Tuning a nanobody to a face of aromatic, aliphatic and charged side chains

A protein surface that mixes oily and charged groups sets a binder two tasks at once. It has to cover the nonpolar side chains closely, and it has to offer partners to any polar groups that it cuts off from water. The site in this study posed that problem on a patch of strands and adjoining loops, where a tryptophan, a methionine and other hydrophobic residues lay among arginines, aspartates and serines.

The target was an M10 family metallopeptidase C-terminal domain-containing protein from an unclassified Arsenophonus, and the binder was a nanobody. All structures here were computed, not measured, so every effect on binding is a prediction drawn from models.

The target sequence, possibly a single domain of the protein, was: MRTGPVERNIFVYLSFEDSKSSAPDRIMDFQTGEDKIDLSCLNKILYDNYSGQHILNFVNDFDRKPGEMKIIYDPVSHWSRLLINTNNDDISDFAIDIYGYVNKFTDFILNQ

The starting nanobody was: EVQLVESGGGLVQAGGSLRLSCVASGITIEYIILAWYRQPPGNERDWVATIVGDYTQYADSVKGRFTVSRDNAKNTLYLQMNSLEPEDTATYYCWDLENEIWGQGTLVTVSS

Predicted starting complex, target first:
Amino acid sequence: MRTGPVERNIFVYLSFEDSKSSAPDRIMDFQTGEDKIDLSCLNKILYDNYSGQHILNFVNDFDRKPGEMKIIYDPVSHWSRLLINTNNDDISDFAIDIYGYVNKFTDFILNQ
Amino acid sequence: EVQLVESGGGLVQAGGSLRLSCVASGITIEYIILAWYRQPPGNERDWVATIVGDYTQYADSVKGRFTVSRDNAKNTLYLQMNSLEPEDTATYYCWDLENEIWGQGTLVTVSS
Repeated sequence: MRTGPVERNIFVYLSFEDSKSSAPDRIMDFQTGEDKIDLSCLNKILYDNYSGQHILNFVNDFDRKPGEMKIIYDPVSHWSRLLINTNNDDISDFAIDIYGYVNKFTDFILNQ
Repeated sequence: EVQLVESGGGLVQAGGSLRLSCVASGITIEYIILAWYRQPPGNERDWVATIVGDYTQYADSVKGRFTVSRDNAKNTLYLQMNSLEPEDTATYYCWDLENEIWGQGTLVTVSS
């Protein structure tokens, strides 16, 4: 829930444990083009864990590569789900549920 | 392979109740976004309800009469329909946002 009349919100994730697929965080009332989801700390963790071989990147389908991301939006219910695969399998282990459309080109912060 | 199978439809008098089930296989439904839609005879498919974790959301036409829920042990999504009206006559479908799949549907007929 947003607080007060403040401007854009930045939703910061510091660890892959912050929003596991088994208990995903829920962002209500996301404002496309104004709010941001900051995954830069996660991107650095991934980079460090795989010796610079893997970074966060959007894909159409998971292909067993750490760092693969998908975002799916239902325009009827207005729910989005962000999925991240953090290991070498096809199963995402990080997820965020978002009420609103999230523009994958403008609404994410992947680097500091 | 992911499959969704609806059941529990039938003929019911106006004012009556029915509970629909949607059994999932190939996925664990506990933390995914699931929805119910319905298609009245000769009409387009309309959104009915969505469940995201413990959060539920309903179309205005069913609010207060229908309840969506999950039974994680049975991997089953439910739609409890109370105070049924003839306008609720439709084929009811469950929908999985992440995999973008529909069930086969179950017919509900509400007689006056």

Residues are numbered sequentially along each chain, not by an antibody scheme. In the starting model, the nanobody reached the target with all three of its binding loops, CDR1, CDR2 and CDR3, and with the framework residues Tyr37 and Trp47. In each round a script mutated the running best, which at first was this starting design, and the variant was compared with it.

Round 1 paired Y55M in CDR2 with L97M in CDR3. In silico, the variant's affinity declined sharply relative to the running best. The binder's Tyr55 had rested on the target's Met28 and Trp79, and its Leu97 on the target's Ile72 and Asp74. With methionine at both positions, no reliable bound arrangement emerged. Methionine is hydrophobic but flexible and may have defined the fit less well, though neither mutation could be blamed individually. Both were dropped.

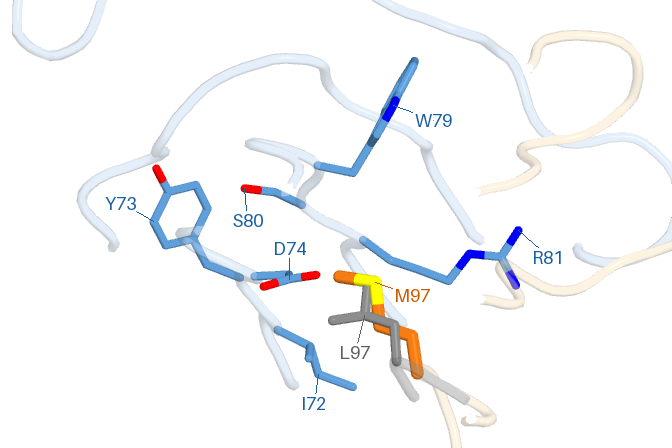
L97M near the target's Ile72, Asp74 and Trp79, with the old side chain in gray, the new one in orange and target residues in blue. Here and below, any dashes link polar atoms that lie close in one sampled model; the description keeps to bonds found in a majority of the models.

Round 2 made Y31S in CDR1. Applied to the running best, it was predicted to favor binding. The tyrosine had lain against the target's Ser22, Ala23 and Pro24. Serine gave up Ala23 but added a hydrogen bond to the backbone of the target's Ser21, while the main-chain hydrogen bond from position 31 to the target's Arg81 survived. A smaller side chain probably sat more comfortably against this target loop. Ser31 was carried forward.

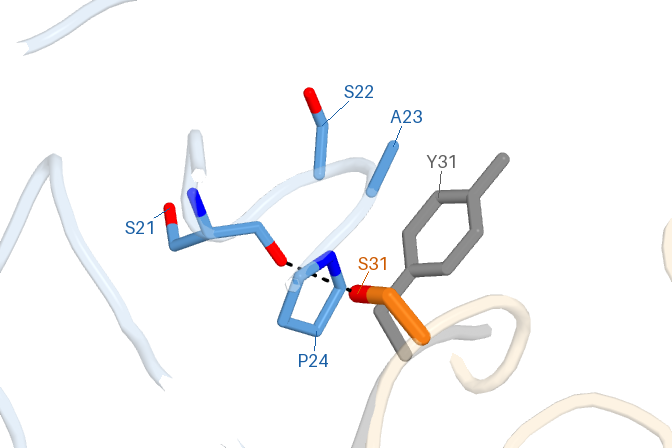
Y31S beside the target's Ser21, Ser22, Ala23 and Pro24.

Round 3 combined I32G in CDR1 with W95Y in CDR3. According to the prediction, the pair made the binder better at holding the target. Position 32 only grazed the target's Arg81 before and after, and Tyr95 did not maintain the contact that Trp95 had made with the target's Asp74. The new contact appeared at the binder's Ile33, which now leaned on Arg81. Removing bulk may have let the loops settle closer, but the credit could not be divided. Both mutations were kept.

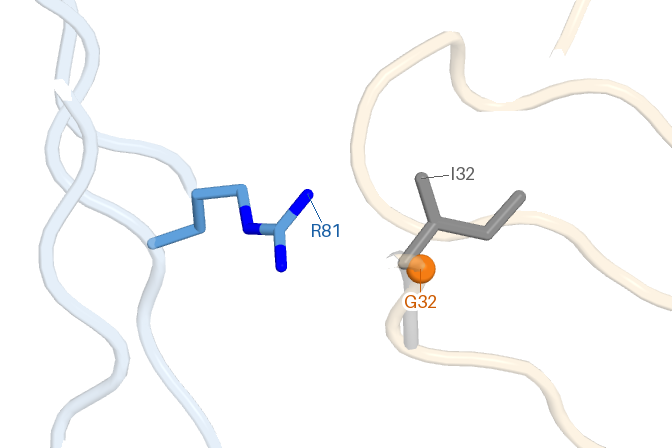
I32G near the target's Arg81.

Round 4 introduced S31A and, in CDR3, E98F. Given these mutations, the binder was expected to bind the target much worse. Alanine had no hydroxyl to offer the target's Ser21. Phenylalanine touched the target's Ile72 and Arg81, but lost the glutamate's salt bridge to Arg81 and its contact with Leu83. Farther off, the binder's Tyr37 lost its hydrogen bond to the target's Asp74, and its Val52 and Asp54 lost their polar links to the target's Arg26. Such scattered losses suggested that the whole binder had shifted, and the pair was discarded.

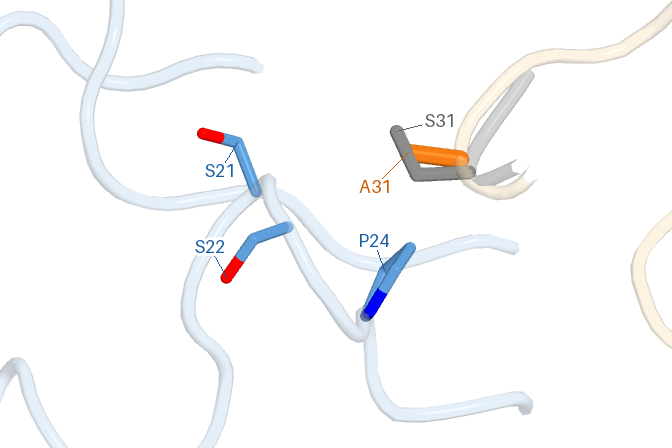
S31A beside the target's Ser21, Ser22 and Pro24.

Round 5 placed L97A and E98Q in the binder, and modeled binding weakened greatly. Leu97 had by now been covering the target's Ile72, Asp74 and Trp79, with Glu98 paired to the target's Arg81. The variant had no dependable pose. Shortening one side chain and neutralizing its neighbor plausibly removed hydrophobic and electrostatic support together, and neither mutation was retained.

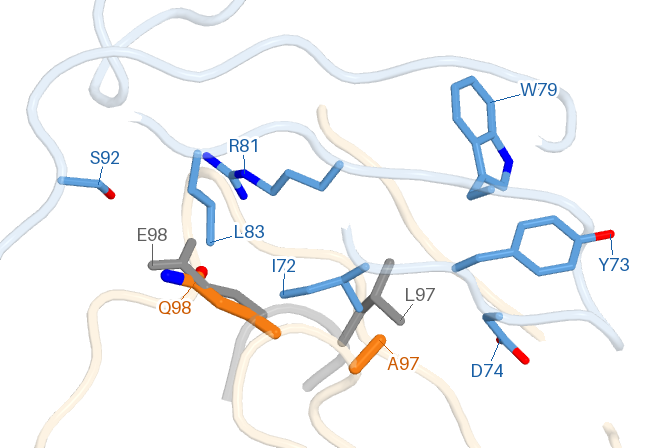
L97A and E98Q facing the target's Ile72, Asp74, Trp79, Arg81 and Leu83.

Round 6 tested E100Q in CDR3. In silico, this variant's affinity was on par with the running best. Glutamate and glutamine are nearly the same shape, and both lay against the target's Ile72. With no salt bridge at stake, the charge seemed to matter little here. The running best stayed as it was.

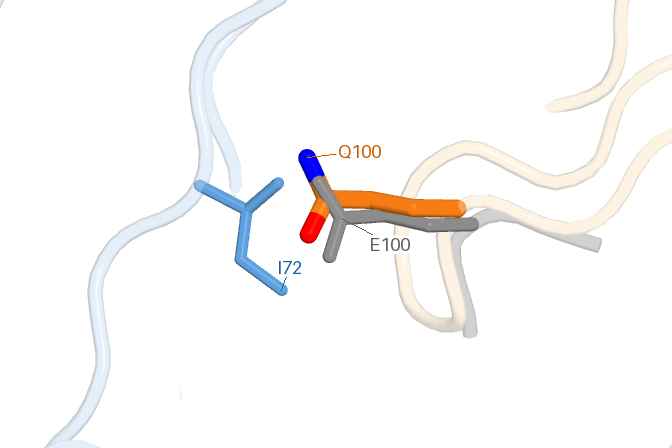
E100Q next to the target's Ile72.

Round 7 joined S31L with V52A in CDR2. Applied to the running best, the pair was predicted to disfavor binding strongly. Leu31 still touched the target's Ser22 but lacked the hydrogen bond to Ser21. The binder's Val52 had nestled among the target's Arg26, Trp79 and Asp97, whereas alanine reached only Trp79. Its main-chain hydrogen bond to Arg26 disappeared, as did the salt bridge from the binder's Asp54. Valine may have been bracing CDR2 against the arginine, although Leu31 could have shared the blame. Both were rejected.

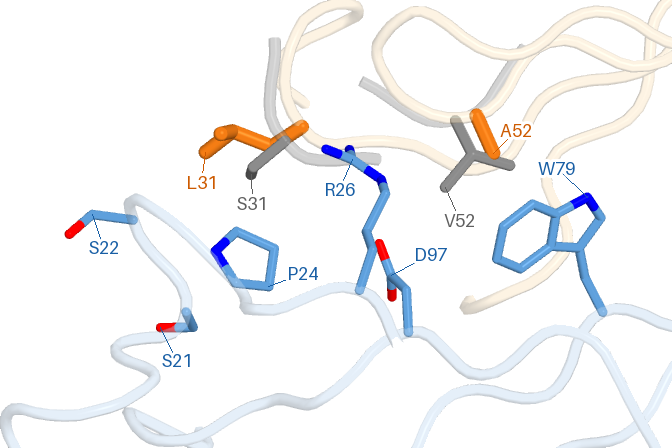
S31L and V52A with the target's Ser21, Ser22, Arg26, Trp79 and Asp97.

Round 8 made I33E in CDR1. According to the prediction, it left the binder far worse at holding the target. Ile33 had fitted against the target's Trp79, Arg81 and Asp97, and the glutamate variant could not be placed with confidence. An acid might seem a good match for Arg81, but here it would also have faced an aromatic ring and another acid. Burial and charge repulsion probably outweighed any attraction, so Ile33 stayed.

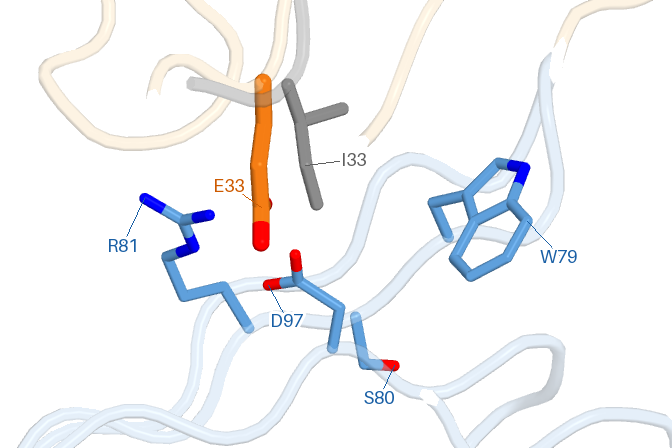
I33E, laid onto the earlier design's pose, with the target's Trp79, Arg81 and Asp97.

Round 9 brought S31R together with Y55F. With these mutations, the binder was expected to bind the target worse. Arg31 kept the hydrogen bond to the target's Ser21 backbone and added one to its Ser92, but also put a positive charge close to its Arg81. Phe55 covered the target's Met28 and Trp79 as tyrosine had. Repulsion between the arginines was the more visible explanation, though it was not tested alone. Neither mutation was adopted.

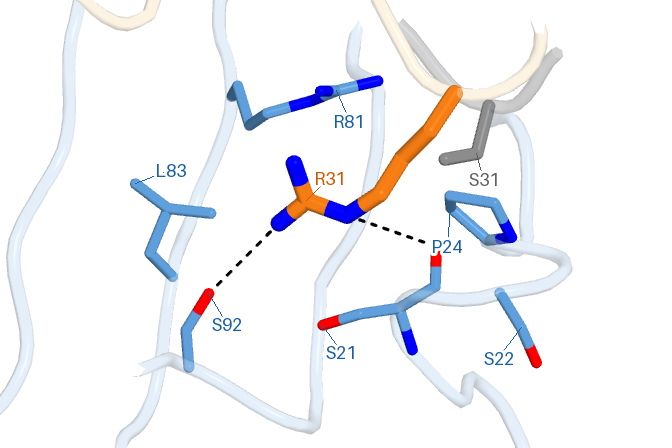
S31R among the target's Ser21, Ser22, Arg81 and Ser92.

Round 10 put E98N in the binder, which markedly weakened predicted binding. Asparagine still touched the target's Arg81 and Leu83, but it is shorter than glutamate and uncharged, and the salt bridge was gone. As a single mutation, this gave the clearest evidence that simple contact at position 98 could not replace the ion pair. Glu98 was retained.

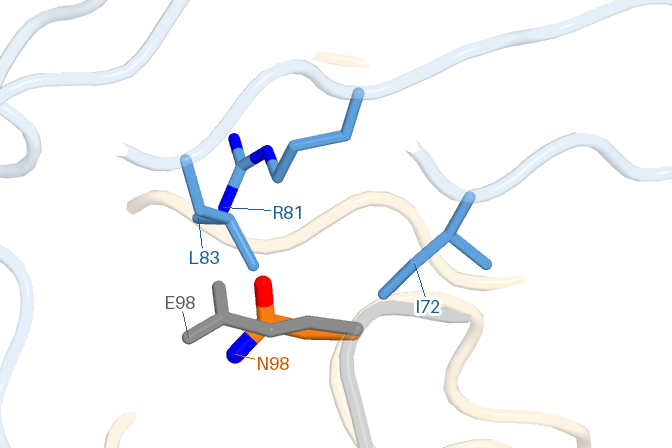
E98N facing the target's Ile72, Arg81 and Leu83.

Round 11 combined S31V with E100Q. In silico, the variant's affinity improved over the running best. Val31 gave up the hydrogen bond to the target's Ser21, but lay against Ser22 and Pro24 and preserved the main-chain bond to Arg81. Gln100 stayed on the target's Ile72. Because E100Q alone had been neutral, valine was the likelier source of the gain. Serine and valine had now both done well at position 31, which pointed to compact size more than to any need for a hydroxyl. Both mutations were carried forward.

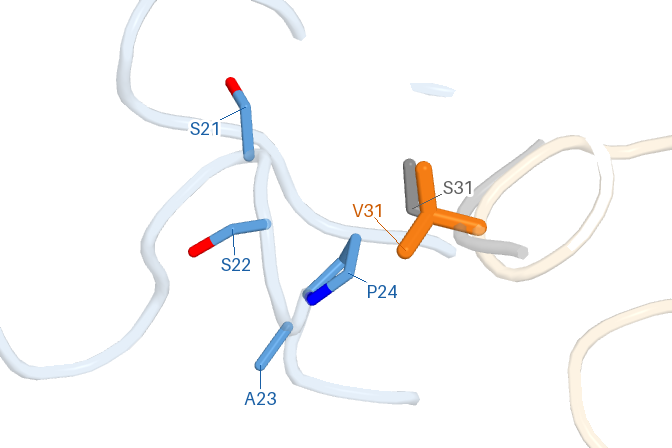
S31V beside the target's Ser21, Ser22, Ala23 and Pro24.

Round 12 made G53L and Y55E, both in CDR2. Applied to the running best, they were predicted to disfavor binding heavily. Leu53 pressed on the target's Arg26, which glycine had only brushed. Glu55 formed a salt bridge with that arginine while still lying on the target's Met28 and Trp79. However, the main-chain hydrogen bond from the binder's Val52 to Arg26 was lost. Crowding of the arginine, or a charge laid on a nonpolar patch, may have cost more than the new ion pair returned. The pair was dropped.

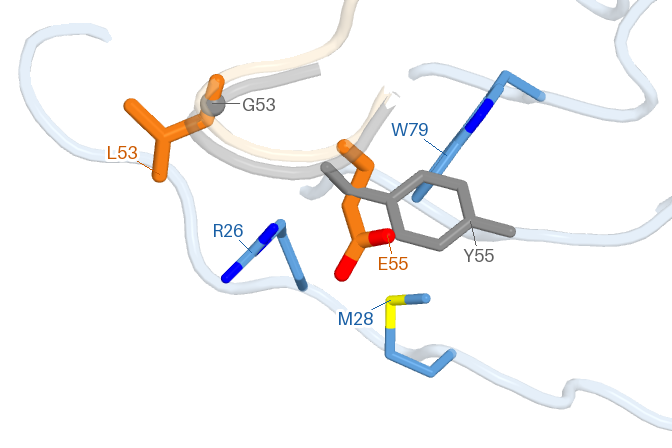
G53L and Y55E around the target's Arg26, Met28 and Trp79.

Round 13 tried T50R in CDR2. According to the prediction, it made the binder much worse at holding the target. Threonine had sat against the target's Ser77, and with arginine the modeling settled on no trustworthy complex. A long, charged side chain probably lacked room there, although without a pose the cause remained uncertain. Thr50 stayed.

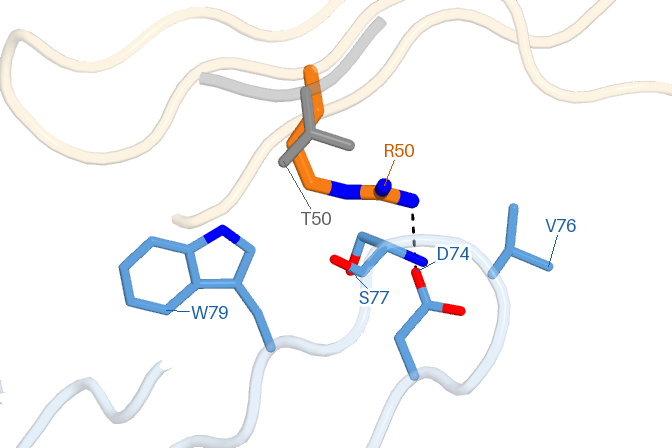
T50R near the target's Asp74, Val76, Ser77 and Trp79.

Round 14 paired G32F with Q57L in CDR2. Given both, the binder was expected to bind the target far worse. Phe32 made hardly more contact with the target's Arg81 than glycine had. Gln57 had hydrogen-bonded to the target's Trp79 and to the backbone of its Ser77, which leucine's side chain could not do, and Leu57 merely skimmed these residues and Tyr99. The binder's Ile33 also came off Trp79, and its Val52 and Asp54 lost their polar bonds to the target's Arg26. Either the missing amide or the added ring could have unseated the loops, and both mutations were discarded.

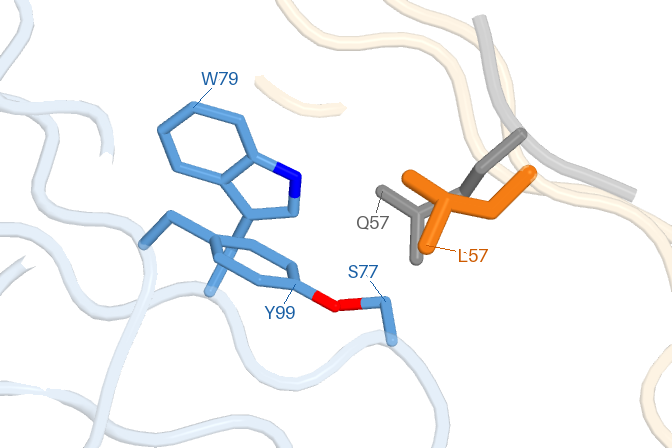
Q57L with the target's Ser77, Trp79 and Tyr99.

Round 15 placed G32D and Y55P in the binder, and computed binding weakened severely. Asp32 gained a salt bridge to the target's Arg81. Pro55, however, left the target's Met28 and Trp79 and only brushed Arg26, while the binder's Asp54 lost its salt bridge to that arginine. Proline restricts the backbone and may have bent CDR2 out of position. Once again a new ion pair came with losses elsewhere, and the variant was set aside.

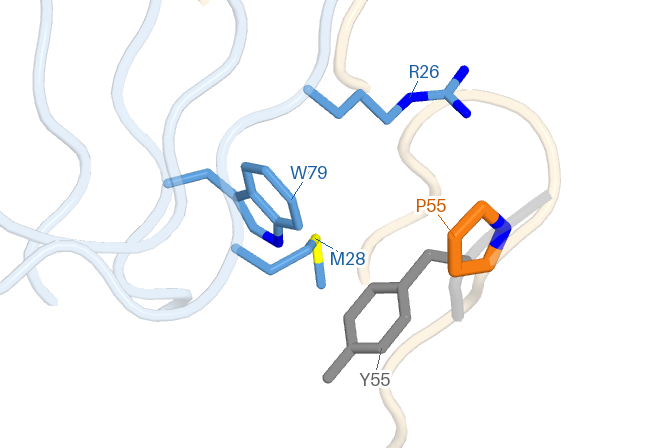
Y55P near the target's Arg26, Met28 and Trp79.

Round 16 tested Y55L. In silico, this variant's affinity improved over the running best. Leucine covered the target's Met28 and Trp79, as tyrosine had, so the patch did not appear to need an aromatic partner. The binder's Thr50 lost contact with the target's Ser77, and its Gln57 lost the hydrogen bond to that serine's backbone. A compact hydrophobic side chain may have fitted more snugly, but the contacts alone did not account for the gain. Leu55 was carried forward.

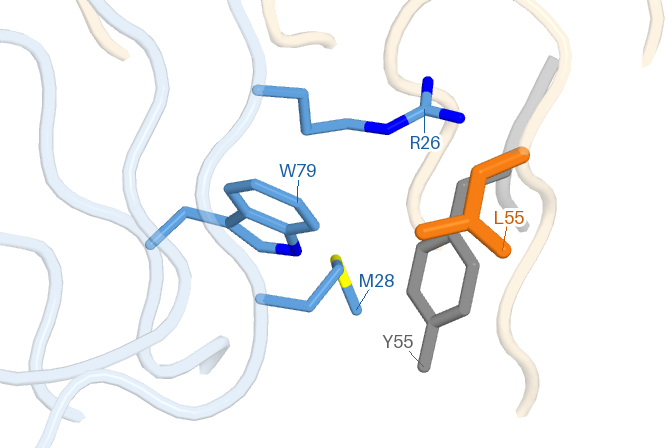
Y55L near the target's Arg26, Met28 and Trp79.

Round 17 combined G32A with Y95F. Applied to the running best, the pair was predicted to disfavor binding. Alanine, like glycine, scarcely reached the target's Arg81, and phenylalanine lost the tyrosine's faint contact with the target's Asp74. The binder's Thr50 returned to the target's Ser77, but its Tyr37 left the target's Val76 and its Gln100 left Ile72. Adding a methyl group and removing a hydroxyl seemed to have acted indirectly, perhaps through loop shape. Gly32 and Tyr95 remained.

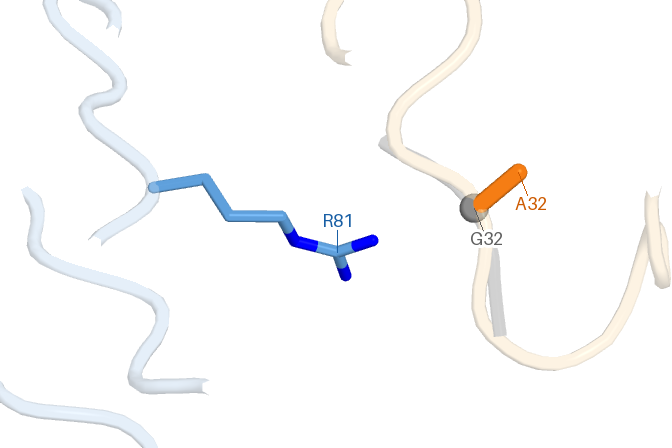
G32A near the target's Arg81.

Round 18 made L97Y. According to the prediction, it left the binder far worse at holding the target. Leucine had occupied the space bordered by the target's Ile72, Asp74 and Trp79, and the tyrosine variant yielded no credible pose. The ring was probably too large or too rigid for that space. The paired variants with methionine and alanine there had also lacked a reliable pose, which was consistent with a need for leucine's particular shape. Leu97 stayed.

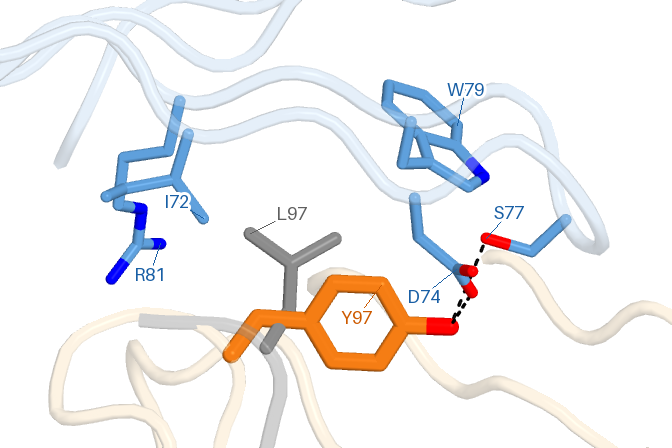
L97Y facing the target's Ile72, Asp74, Trp79 and Arg81.

Round 19 tried V52I. With this mutation, the binder was expected to bind the target much worse. Isoleucine preserved valine's main-chain hydrogen bond to the target's Arg26 and its contacts with Trp79 and Asp97. Nearby, the binder's Thr50 and Gln57 re-engaged the target's Ser77, and its Leu55 reached Arg26. Across the interface, however, the binder's Tyr37 lost both Asp74 and Val76 on the target, and its Leu97 came off Trp79. One extra carbon may have been enough to tilt the binder toward CDR2 at the expense of the other side. Val52 was retained.

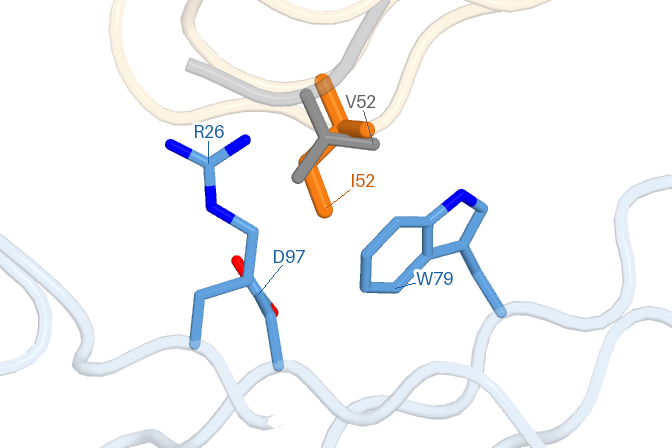
V52I among the target's Arg26, Trp79 and Asp97.

The best design overall was the one from round 16, which differed from the start by Y31V, I32G, Y55L, W95Y and E100Q. It was predicted to bind far better than the starting nanobody, and its interface was modeled with confidence.

Its sequence was: EVQLVESGGGLVQAGGSLRLSCVASGITIEVGILAWYRQPPGNERDWVATIVGDLTQYADSVKGRFTVSRDNAKNTLYLQMNSLEPEDTATYYCYDLENQIWGQGTLVTVSS

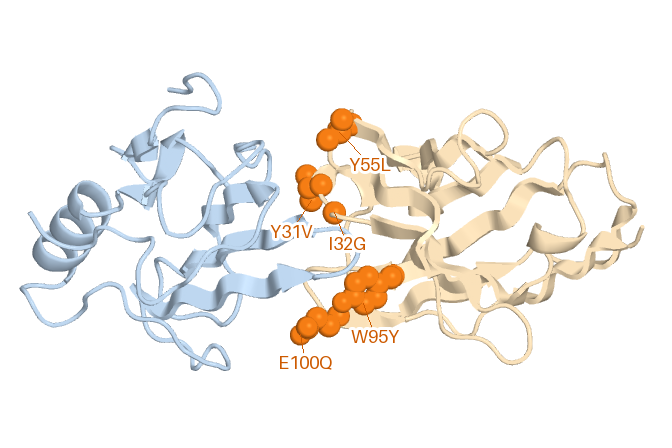
The whole final complex, with the target in pale blue, the binder in pale orange and the side chains that differ from the start as orange spheres.

Taken together, the predictions favored surrounding the target's Trp79 with closely fitted aliphatic side chains from the binder's Ile33, Val52, Leu55 and Leu97. Around these lay the polar anchors. The binder's Glu98 paired with the target's Arg81, and its Asp54 and the main chain of its Val52 held the target's Arg26. Its Gln57 hydrogen-bonded to the target's Trp79 and its Tyr37 to the target's Asp74, while Tyr37 and Trp47 covered the target's Val76. The models also preferred a compact residue at binder position 31 and the combination of Gly32 with Tyr95, and they accepted either glutamate or glutamine at position 100.

The predictions argued against an acid at binder position 33, arginine at 50, a larger side chain at 52 or 97, and loss of the acid at 98. Evidence from paired mutations also cautioned, less firmly, against shrinking 52 or 97, a positive charge at 31, a charge or proline at 55, and a nonpolar residue at 57. Overall, the models favored an exact hydrophobic fit that left the existing links to both target arginines intact, and extra salt bridges brought no net predicted gain in variants where those links were disturbed.